Biochemist: What surface does the binder cover?

Structural biologist: A largely hydrophobic patch of strands, with a neighboring helix and loops, on a peptidase S24/S26A/S26B/S26C domain-containing protein from Ketobacter sp. No binder here has been made or assayed; structures and outcomes alike are computed.

Biochemist: The target sequence is: MNVIERLIGIFKVNGKSMLPILAEGDFVITSRLLSKIRSNDLVVVEHPVYGRLVKRVLEVSNDNRLWLCGNNTSSLTPEKIGWINAEDIKGKVYFSIKK

The starting nanobody, our first baseline, is: QVQLVESGGGLVQPGGSLRLSCAASGFIGLILAMGWYRQAPGKQRELVARFFINGLAEYADSVKGRFTISGDNAKNTVYLQMNSLKPEDTAVYYCNAITLVRGRGYELAEYWGQGTQVTVSS

Here is the predicted structure of the unmutated complex.
């Protein structure tokens, strides 16, 4: 496995929290180049309570933690998700593949 | 230049089986997924199955349990085992590949085969 393949992730979207931009059954392609994460980016994270999540970045702190939200009212609130540490970030979403 | 070559189509009776193969050559970049779409006359092209480089697969609801997709990443080849074939499976089956290419930035490129006819009829 080369370096590029280790930096790329492929994840299936589960649930409806990212509708309409991502639908259940879509796939996302991520990169682990975390230095480029900005507000409005989509990220995949491994949450200690909620497991793997696909969310939108609301805010990036000075120490590179992420404040996240879903895309609709059925989503977990940013307060319930909490700040996400860099080590819990699986990657930034660059592309989606629709079903 | 990228080429996708399908093989394995043909005429089969209901309840029969066929195995489709698709080999990619001349690709640039990384092949993220390969799969099969089908199009029957008068209908829109629909996804049948897709195999991702990380081993994940997805299937149309109408073929789950009957069709199995598999891949040989070393040969850039995908296979579709079609069992328990029905007349409604009659269509042209197109191989599809989604690649990650680097130009001025990252982008996805999509490639299509010429198609192979599958006909399920007595």
């Amino acid at each position: 496995m080369n370096v590029i393949e280790r930096l790329i992730g492929i994840f299936k979207v589960n649930g409806k929290s990212m509708l309409p931009i991502l639908a259940e059954g879509d796939f996302v392609i991520t990169s682990r180049l975390l230095s480029k994460i900005r507000s409005n980016d989509l990220v995949v994270v491994e949450h200690p309570v909620y497991g793997r999540l696909v969310k939108r970045v609301l805010e990036v702190s000075n120490d590179n933690r992420l404040w996240l939200c879903g895309n609709n009212t059925s989503s977990l609130t940013p307060e319930k998700i909490g700040w996400i540490n860099a080590e819990d970030i699986k990657g930034k979403v660059y592309f989606s593949i629709k079903k | 230049q990228v080429q996708l070559v399908e093989s394995g189509g043909g005429l089969v009776q209901p309840g029969g089986s066929l195995r489709l193969s698709c080999a990619a050559s001349g690709f640039i970049g990384l092949i993220l997924a390969m799969g099969w779409y089908r199009q029957a006359p008068g209908k829109q092209r629909e996804l049948v199955a897709r195999f991702f480089i990380n081993g994940l697969a997805e299937y149309a609801d109408s073929v789950k349990g009957r069709f199995t997709i598999s891949g040989d990443n070393a040969k850039n080849t995908v296979y579709l085992q079609m069992n328990s074939l029905k007349p409604e499976d009659t269509a042209v089956y197109y191989c599809n590949a989604i690649t990650l290419v680097r130009g001025r930035g990252y982008e996805l490129a999509e490639y299509w085969g010429q198609g192979t006819q599958v006909t399920v009829s007595s």

Numbering is sequential along each chain, and residues are the binder's unless we say target. What about Y to F at position 106 with E to K at position 107, in CDR3? Y106 rests on target F95, which E107 only grazes.

Structural biologist: The modelled interaction is essentially unchanged, as are both contacts. The hydroxyl at 106 seems dispensable here.

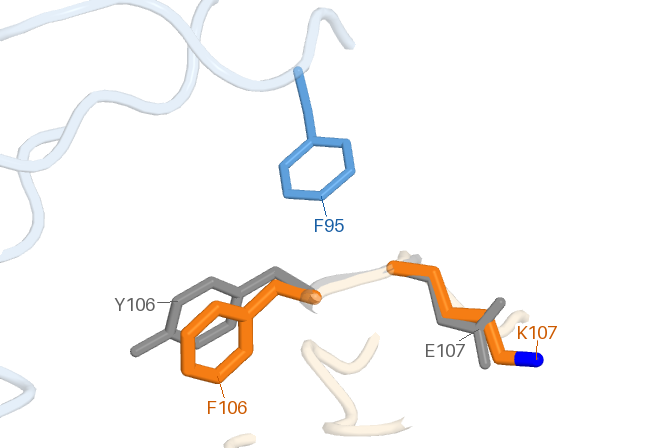
Y to F at position 106 and E to K at position 107 beside target F95, with old side chains gray, new ones orange and target residues blue. These views use one predicted model apiece and draw its polar contacts as dashes; a bond that most other predictions lack is treated as absent in the text.

Biochemist: Take L to V at position 32, in CDR1, and F to I at position 52, in CDR2. L32 meets target I29; F52 covers target I10 and F27.

Structural biologist: The modelled interaction gets much weaker, and no reliable binding mode emerges. Both side chains shrink, probably leaving the hydrophobic strands poorly covered.

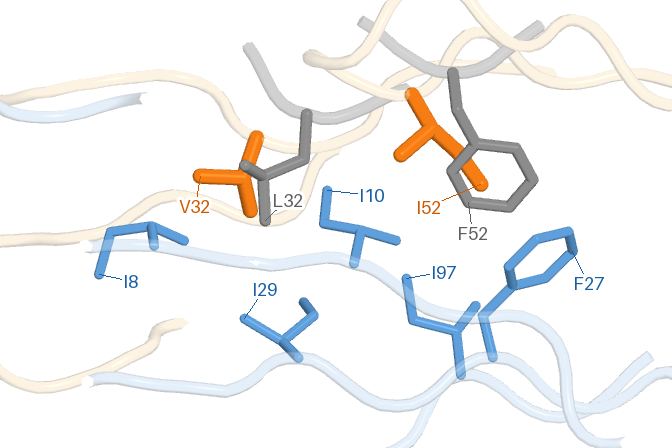
F to I at position 52 and L to V at position 32, with target I10, F27 and I29.

Biochemist: In CDR2, what of I to V at position 53 and L to R at position 56? I53 skims target E5 and I10; L56 lies against target F27.

Structural biologist: This mutant's modelled interaction gets weaker. Both positions keep their contacts, and E58 gains a salt bridge to target K12, but N54 loses its hydrogen bond to the backbone of target I10. That loss may outweigh the gain.

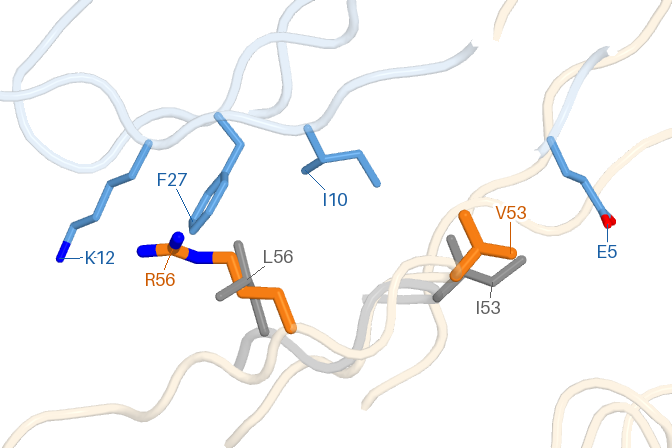
L to R at position 56 and I to V at position 53, near target I10, K12 and F27.

Biochemist: And Y to N at position 106 with L to I at position 108? Both original CDR3 residues contact target F95.

Structural biologist: The modelled interaction becomes far weaker, with no dependable placement. Losing a ring and reshaping its neighbor could each spoil the fit around target F95.

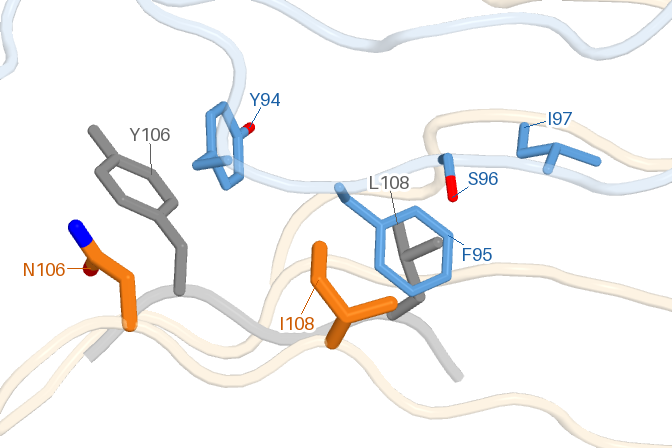
L to I at position 108 and Y to N at position 106, near target Y94 and F95.

Biochemist: Consider L to F at position 56 and L to W at position 108, where the leucines touch target F27 and F95, respectively.

Structural biologist: Much weaker in the model, and the binder finds no convincing position. One or both rings may be too bulky.

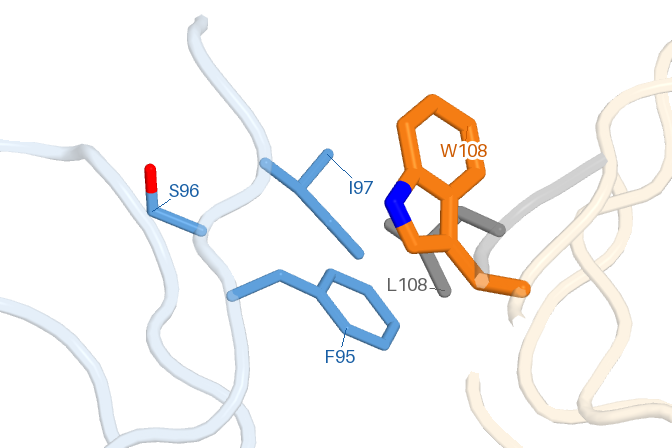
L to W at position 108, with target F95, S96 and I97.

Biochemist: How about L to R at position 30, in CDR1, with E to K at position 107? L30 leans on target E5; E107 brushes target F95.

Structural biologist: The modelled interaction weakens. R30 hardly reaches target E5 despite their opposite charges, while K107 still brushes target F95. Since K107 was tolerated earlier, lost leucine packing is the likelier cause.

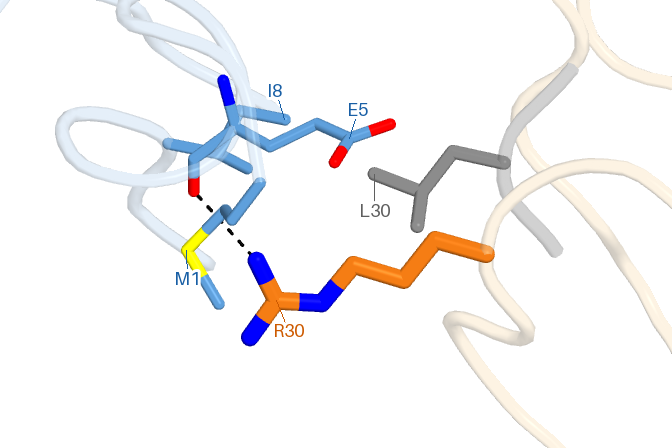
L to R at position 30, with target M1, E5 and I8.

Biochemist: What about L to G at position 56 and E to Q at position 58? Both old side chains sit against target F27.

Structural biologist: The modelled interaction gets stronger, and this mutant becomes the baseline. G56 has little contact, but Q58 hydrogen-bonds to the backbone of target G25 and I97 and packs against target F27 and K99. R50 and F52 now reach target I97, and R50 bonds to target K98's backbone. Glutamine's amide can donate hydrogen bonds that glutamate cannot, which plausibly helps, though glycine may contribute.

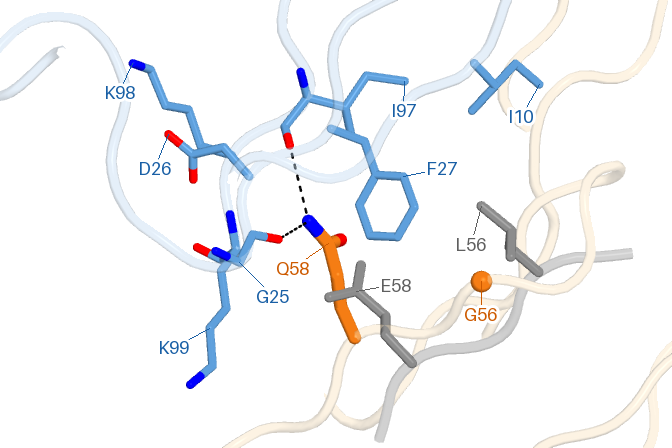
E to Q at position 58 and L to G at position 56, with target G25, F27, I97 and K99.

Biochemist: From there, take G to M at position 56 and R to V at position 102, in CDR3. G56 grazes target F27; R102 contacts target L34.

Structural biologist: The modelled interaction holds about steady, so the baseline stays. M56 packs against target K12 and F27, but V102 only skims target I4, and Q58 loses its bond to target I97. Gains and losses may cancel.

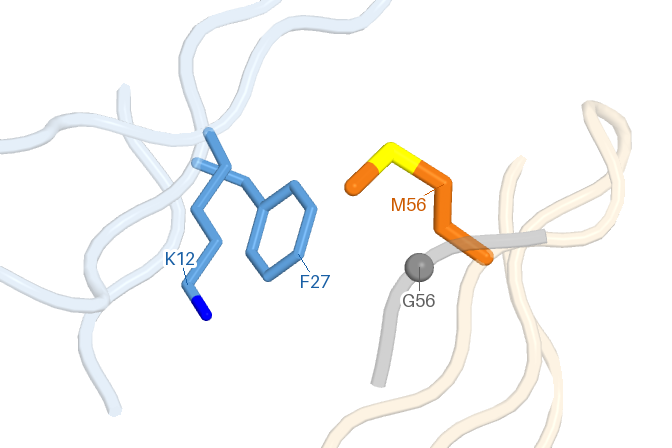
G to M at position 56, beside target K12 and F27.

Biochemist: And N to F at position 54 with A to L at position 57, in CDR2? N54 packs against target I10 and bonds to its backbone; A57 scarcely meets target F27.

Structural biologist: The modelled interaction weakens sharply, leaving no trustworthy arrangement. Phenylalanine's side chain cannot make that hydrogen bond, and either larger residue might crowd the interface.

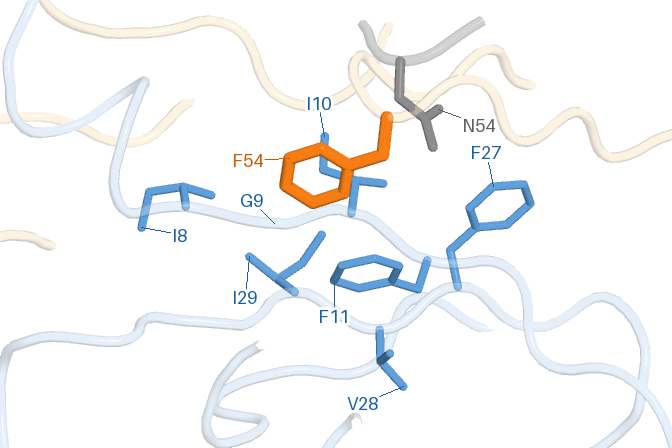
N to F at position 54, laid onto the baseline's pose, near target I8, I10 and F27.

Biochemist: What happens with F to I at position 52 and I to S at position 53? F52 spans target I10, F27 and I97; I53 brushes target I10.

Structural biologist: The modelled interaction gets much weaker, without a settled binding mode. Both mutants carrying I52 behave this way, hinting that isoleucine cannot replace the broad ring.

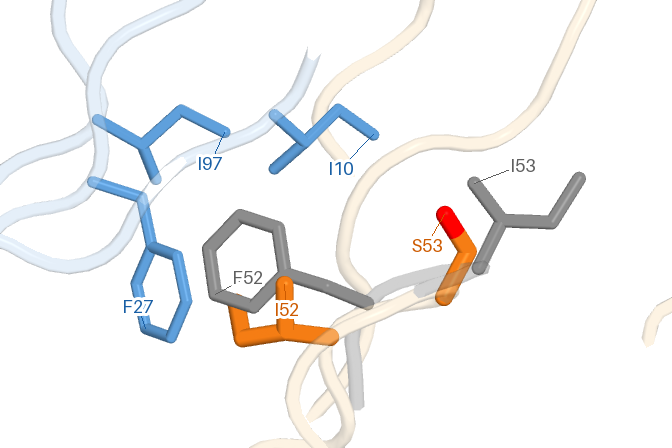
F to I at position 52 and I to S at position 53, with target I10, F27 and I97.

Biochemist: Consider Q to E at position 58 and Y to F at position 106. Q58 bonds to target G25 and I97 and touches target F27 and K99. Y106 now contacts target I8, S31, L34, Y94 and F95, hydrogen-bonding to that serine.

Structural biologist: The modelled interaction is far weaker. E58 keeps only target F27, and F106 only target F95. I53 gains target E5, but R50's backbone bond goes, as do F52's contact with target I97 and L100's with target I8. F106 was tolerated before, so I suspect the lost amide, although the pairing prevents certainty.

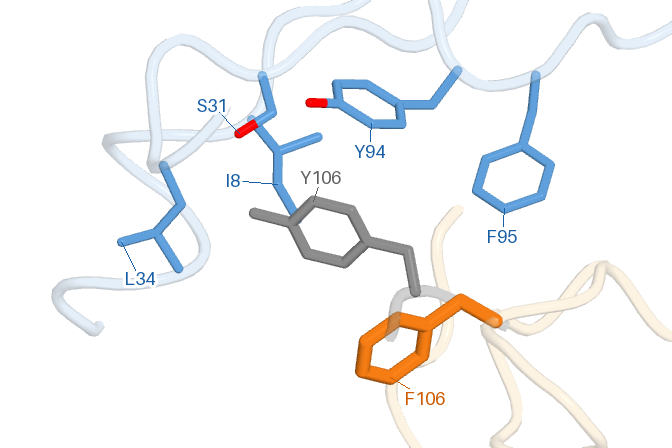
Y to F at position 106, with target I8, S31, L34, Y94 and F95.

Biochemist: What of F to E at position 52 and Q to F at position 58? F52 covers target I10, F27 and I97; Q58 bonds to target G25 and I97.

Structural biologist: A much weaker modelled interaction results, and the binder sits differently. E52 bonds to target S31 and touches target Y94, while F58 meets target L33 and L34. Putting charge on a hydrophobic patch while removing backbone bonds probably undoes the original fit.

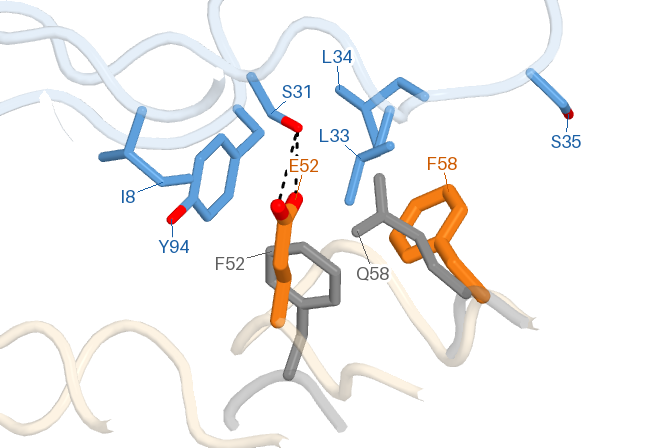
Q to F at position 58 and F to E at position 52, with the old binder laid onto the new pose, near target S31, L33, L34 and Y94.

Biochemist: How about Y to E at position 106 and L to M at position 108? Both old residues touch target F95, and Y106 also reaches target I8, S31, L34 and Y94.

Structural biologist: The modelled interaction gets far weaker, and placement is uncertain. A carboxylate likely suits these mostly nonpolar neighbors poorly; methionine's share is unknown.

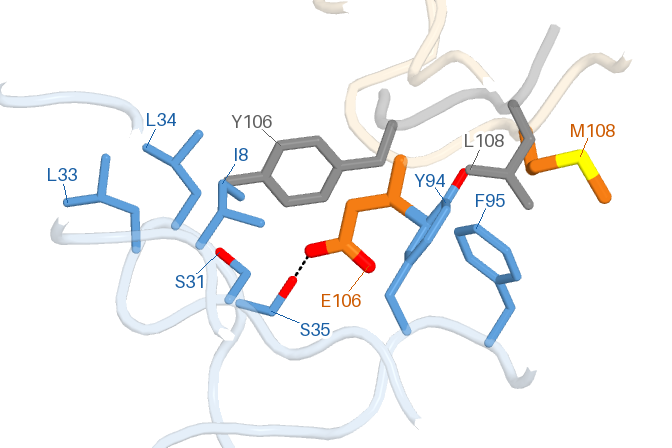
Y to E at position 106 and L to M at position 108, near target S31, Y94 and F95.

Biochemist: Take R to F at position 50 and F to Q at position 52, in CDR2. R50 touches target I97 and bonds to target K98; F52 spans target I10, F27 and I97.

Structural biologist: The modelled interaction weakens greatly as the binder shifts. F50 covers target F27 and I97, and Q52 retains target I10. L32 and framework L47 gain contacts, but N54 lets go of target I10 and Q58 loses its bond to target G25. Apparently the new packing cannot compensate for lost backbone bonds.

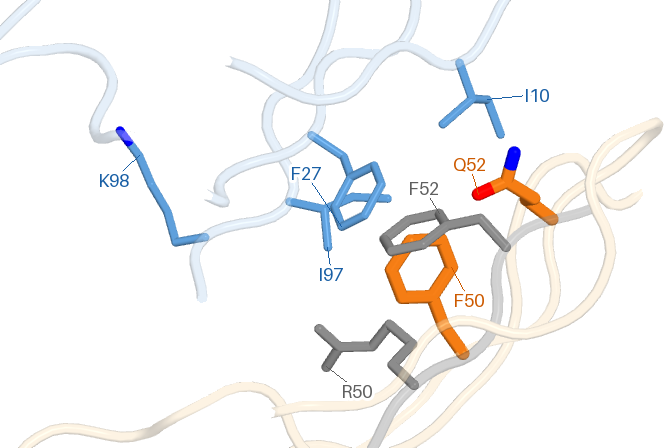
R to F at position 50 and F to Q at position 52, with target I10, F27, I97 and K98.

Biochemist: And F to Q at position 52 with N to K at position 54? Both originals contact target I10, F52 through its ring and N54 partly through a hydrogen bond.

Structural biologist: Far weaker in the model, with no credible docking. Removing the ring and the short amide together probably leaves CDR2 poorly anchored.

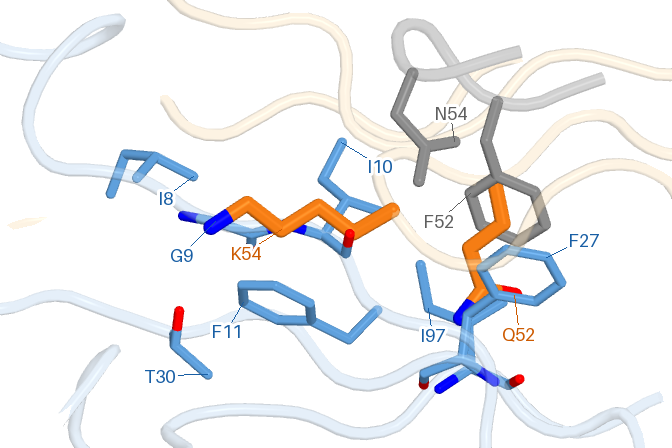
F to Q at position 52 and N to K at position 54, laid onto the baseline's pose, near target I10, F27 and I97.

Biochemist: What about Y to S at position 59, in CDR2, and Y to E at position 106? Y59 grazes target K99; Y106 nestles among target I8, S31, L34, Y94 and F95.

Structural biologist: The modelled interaction becomes much weaker and the pose unreliable. E106 recurs with a different partner, which points toward the loss of that ring.

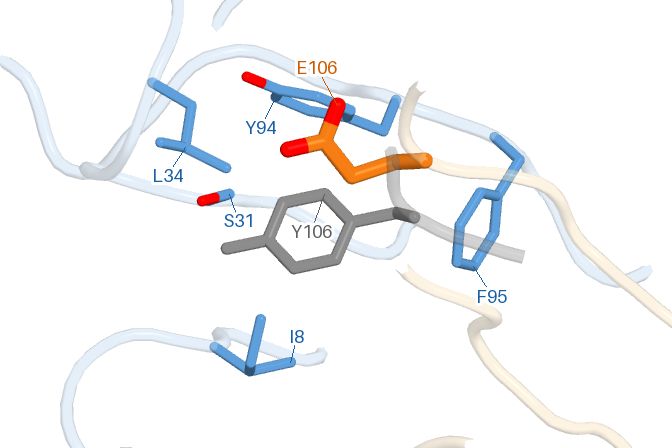
Y to E at position 106, among target I8, S31, L34, Y94 and F95.

Biochemist: Consider L to I at position 32 and R to Y at position 102. L32 contacts target I29, and R102 target L34.

Structural biologist: The modelled interaction strengthens, giving a new baseline. I32 touches target I10 and I29, Y102 lies against target I4 and L33, and Y106 trades target L34 for target I4. Broader hydrophobic coverage is a plausible reason, though neither substitution is isolated.

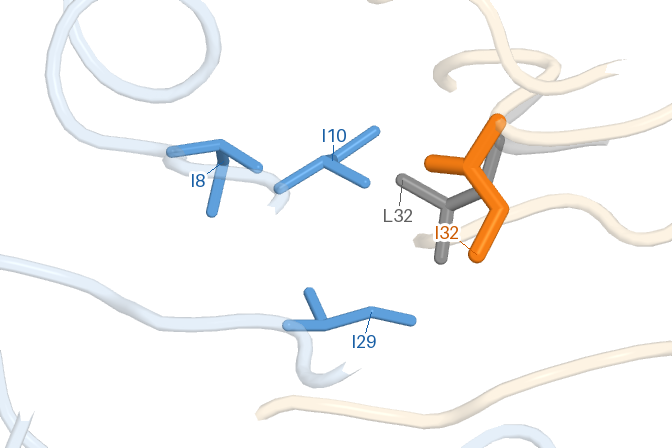
L to I at position 32, with target I8, I10 and I29.

Biochemist: What of V to T at position 101, in CDR3, and Y to F at position 106? V101 has no consistent contact. Y106 touches target I4, I8, S31, L33, Y94 and F95, bonding to the serine.

Structural biologist: The modelled interaction gets stronger, and both substitutions enter the baseline. T101 skims target I4; F106 keeps target I8, S31, Y94 and F95, without the hydrogen bond. L30 gains target N2 and I4, and L47 target K99, while I32 and F52 lose target I10. These mixed changes don't clearly explain the gain.

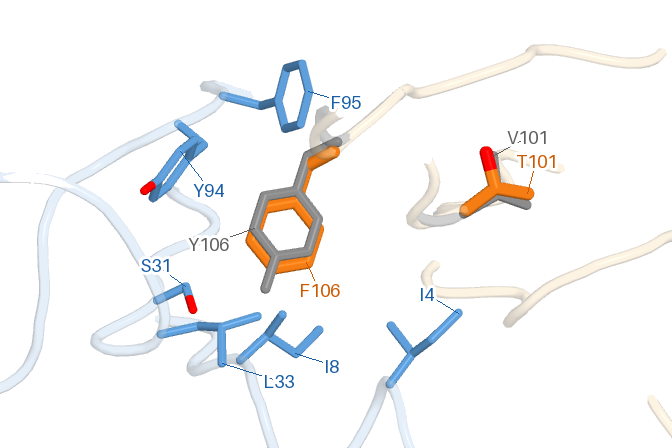
Y to F at position 106 and V to T at position 101, near target I4, S31, Y94 and F95.

Biochemist: Which design is best overall?

Structural biologist: That last mutant, carrying I32, G56, Q58, T101, Y102 and F106. Its modelled interaction is much stronger than the starting one, with a confidently predicted interface. Its sequence is: QVQLVESGGGLVQPGGSLRLSCAASGFIGLIIAMGWYRQAPGKQRELVARFFINGGAQYADSVKGRFTISGDNAKNTVYLQMNSLKPEDTAVYYCNAITLTYGRGFELAEYWGQGTQVTVSS

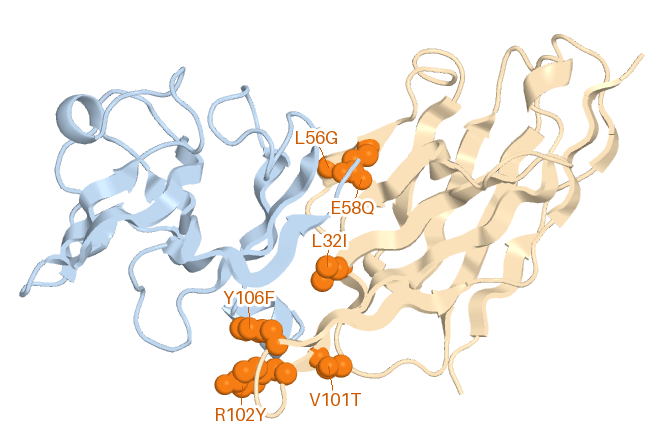
The final complex, with the target pale blue, the binder pale orange and side chains that differ from the start as orange spheres.

Biochemist: So what does this target want from a binder?

Structural biologist: The predictions favor hydrophobic coverage secured by hydrogen bonds to the target's backbone. That means aromatic rings at 52, over target F27 and I97, and at 106, by target Y94 and F95, where the hydroxyl appears optional. Aliphatic side chains at 30, 32, 98, 100 and 108 extend the packing, with Y102 against target L33 and L34. R50, N54 and Q58 supply the backbone bonds, while framework D61 pairs with target K99. Position 56 accommodates glycine or methionine.

Because substitutions come in pairs, individual preferences remain inferences. Still, the predictions argue against replacing the rings at 52 or 106 with smaller or charged groups, putting arginine at 30, crowding 108, or giving up the hydrogen-bonding side chains at 50, 54 and 58.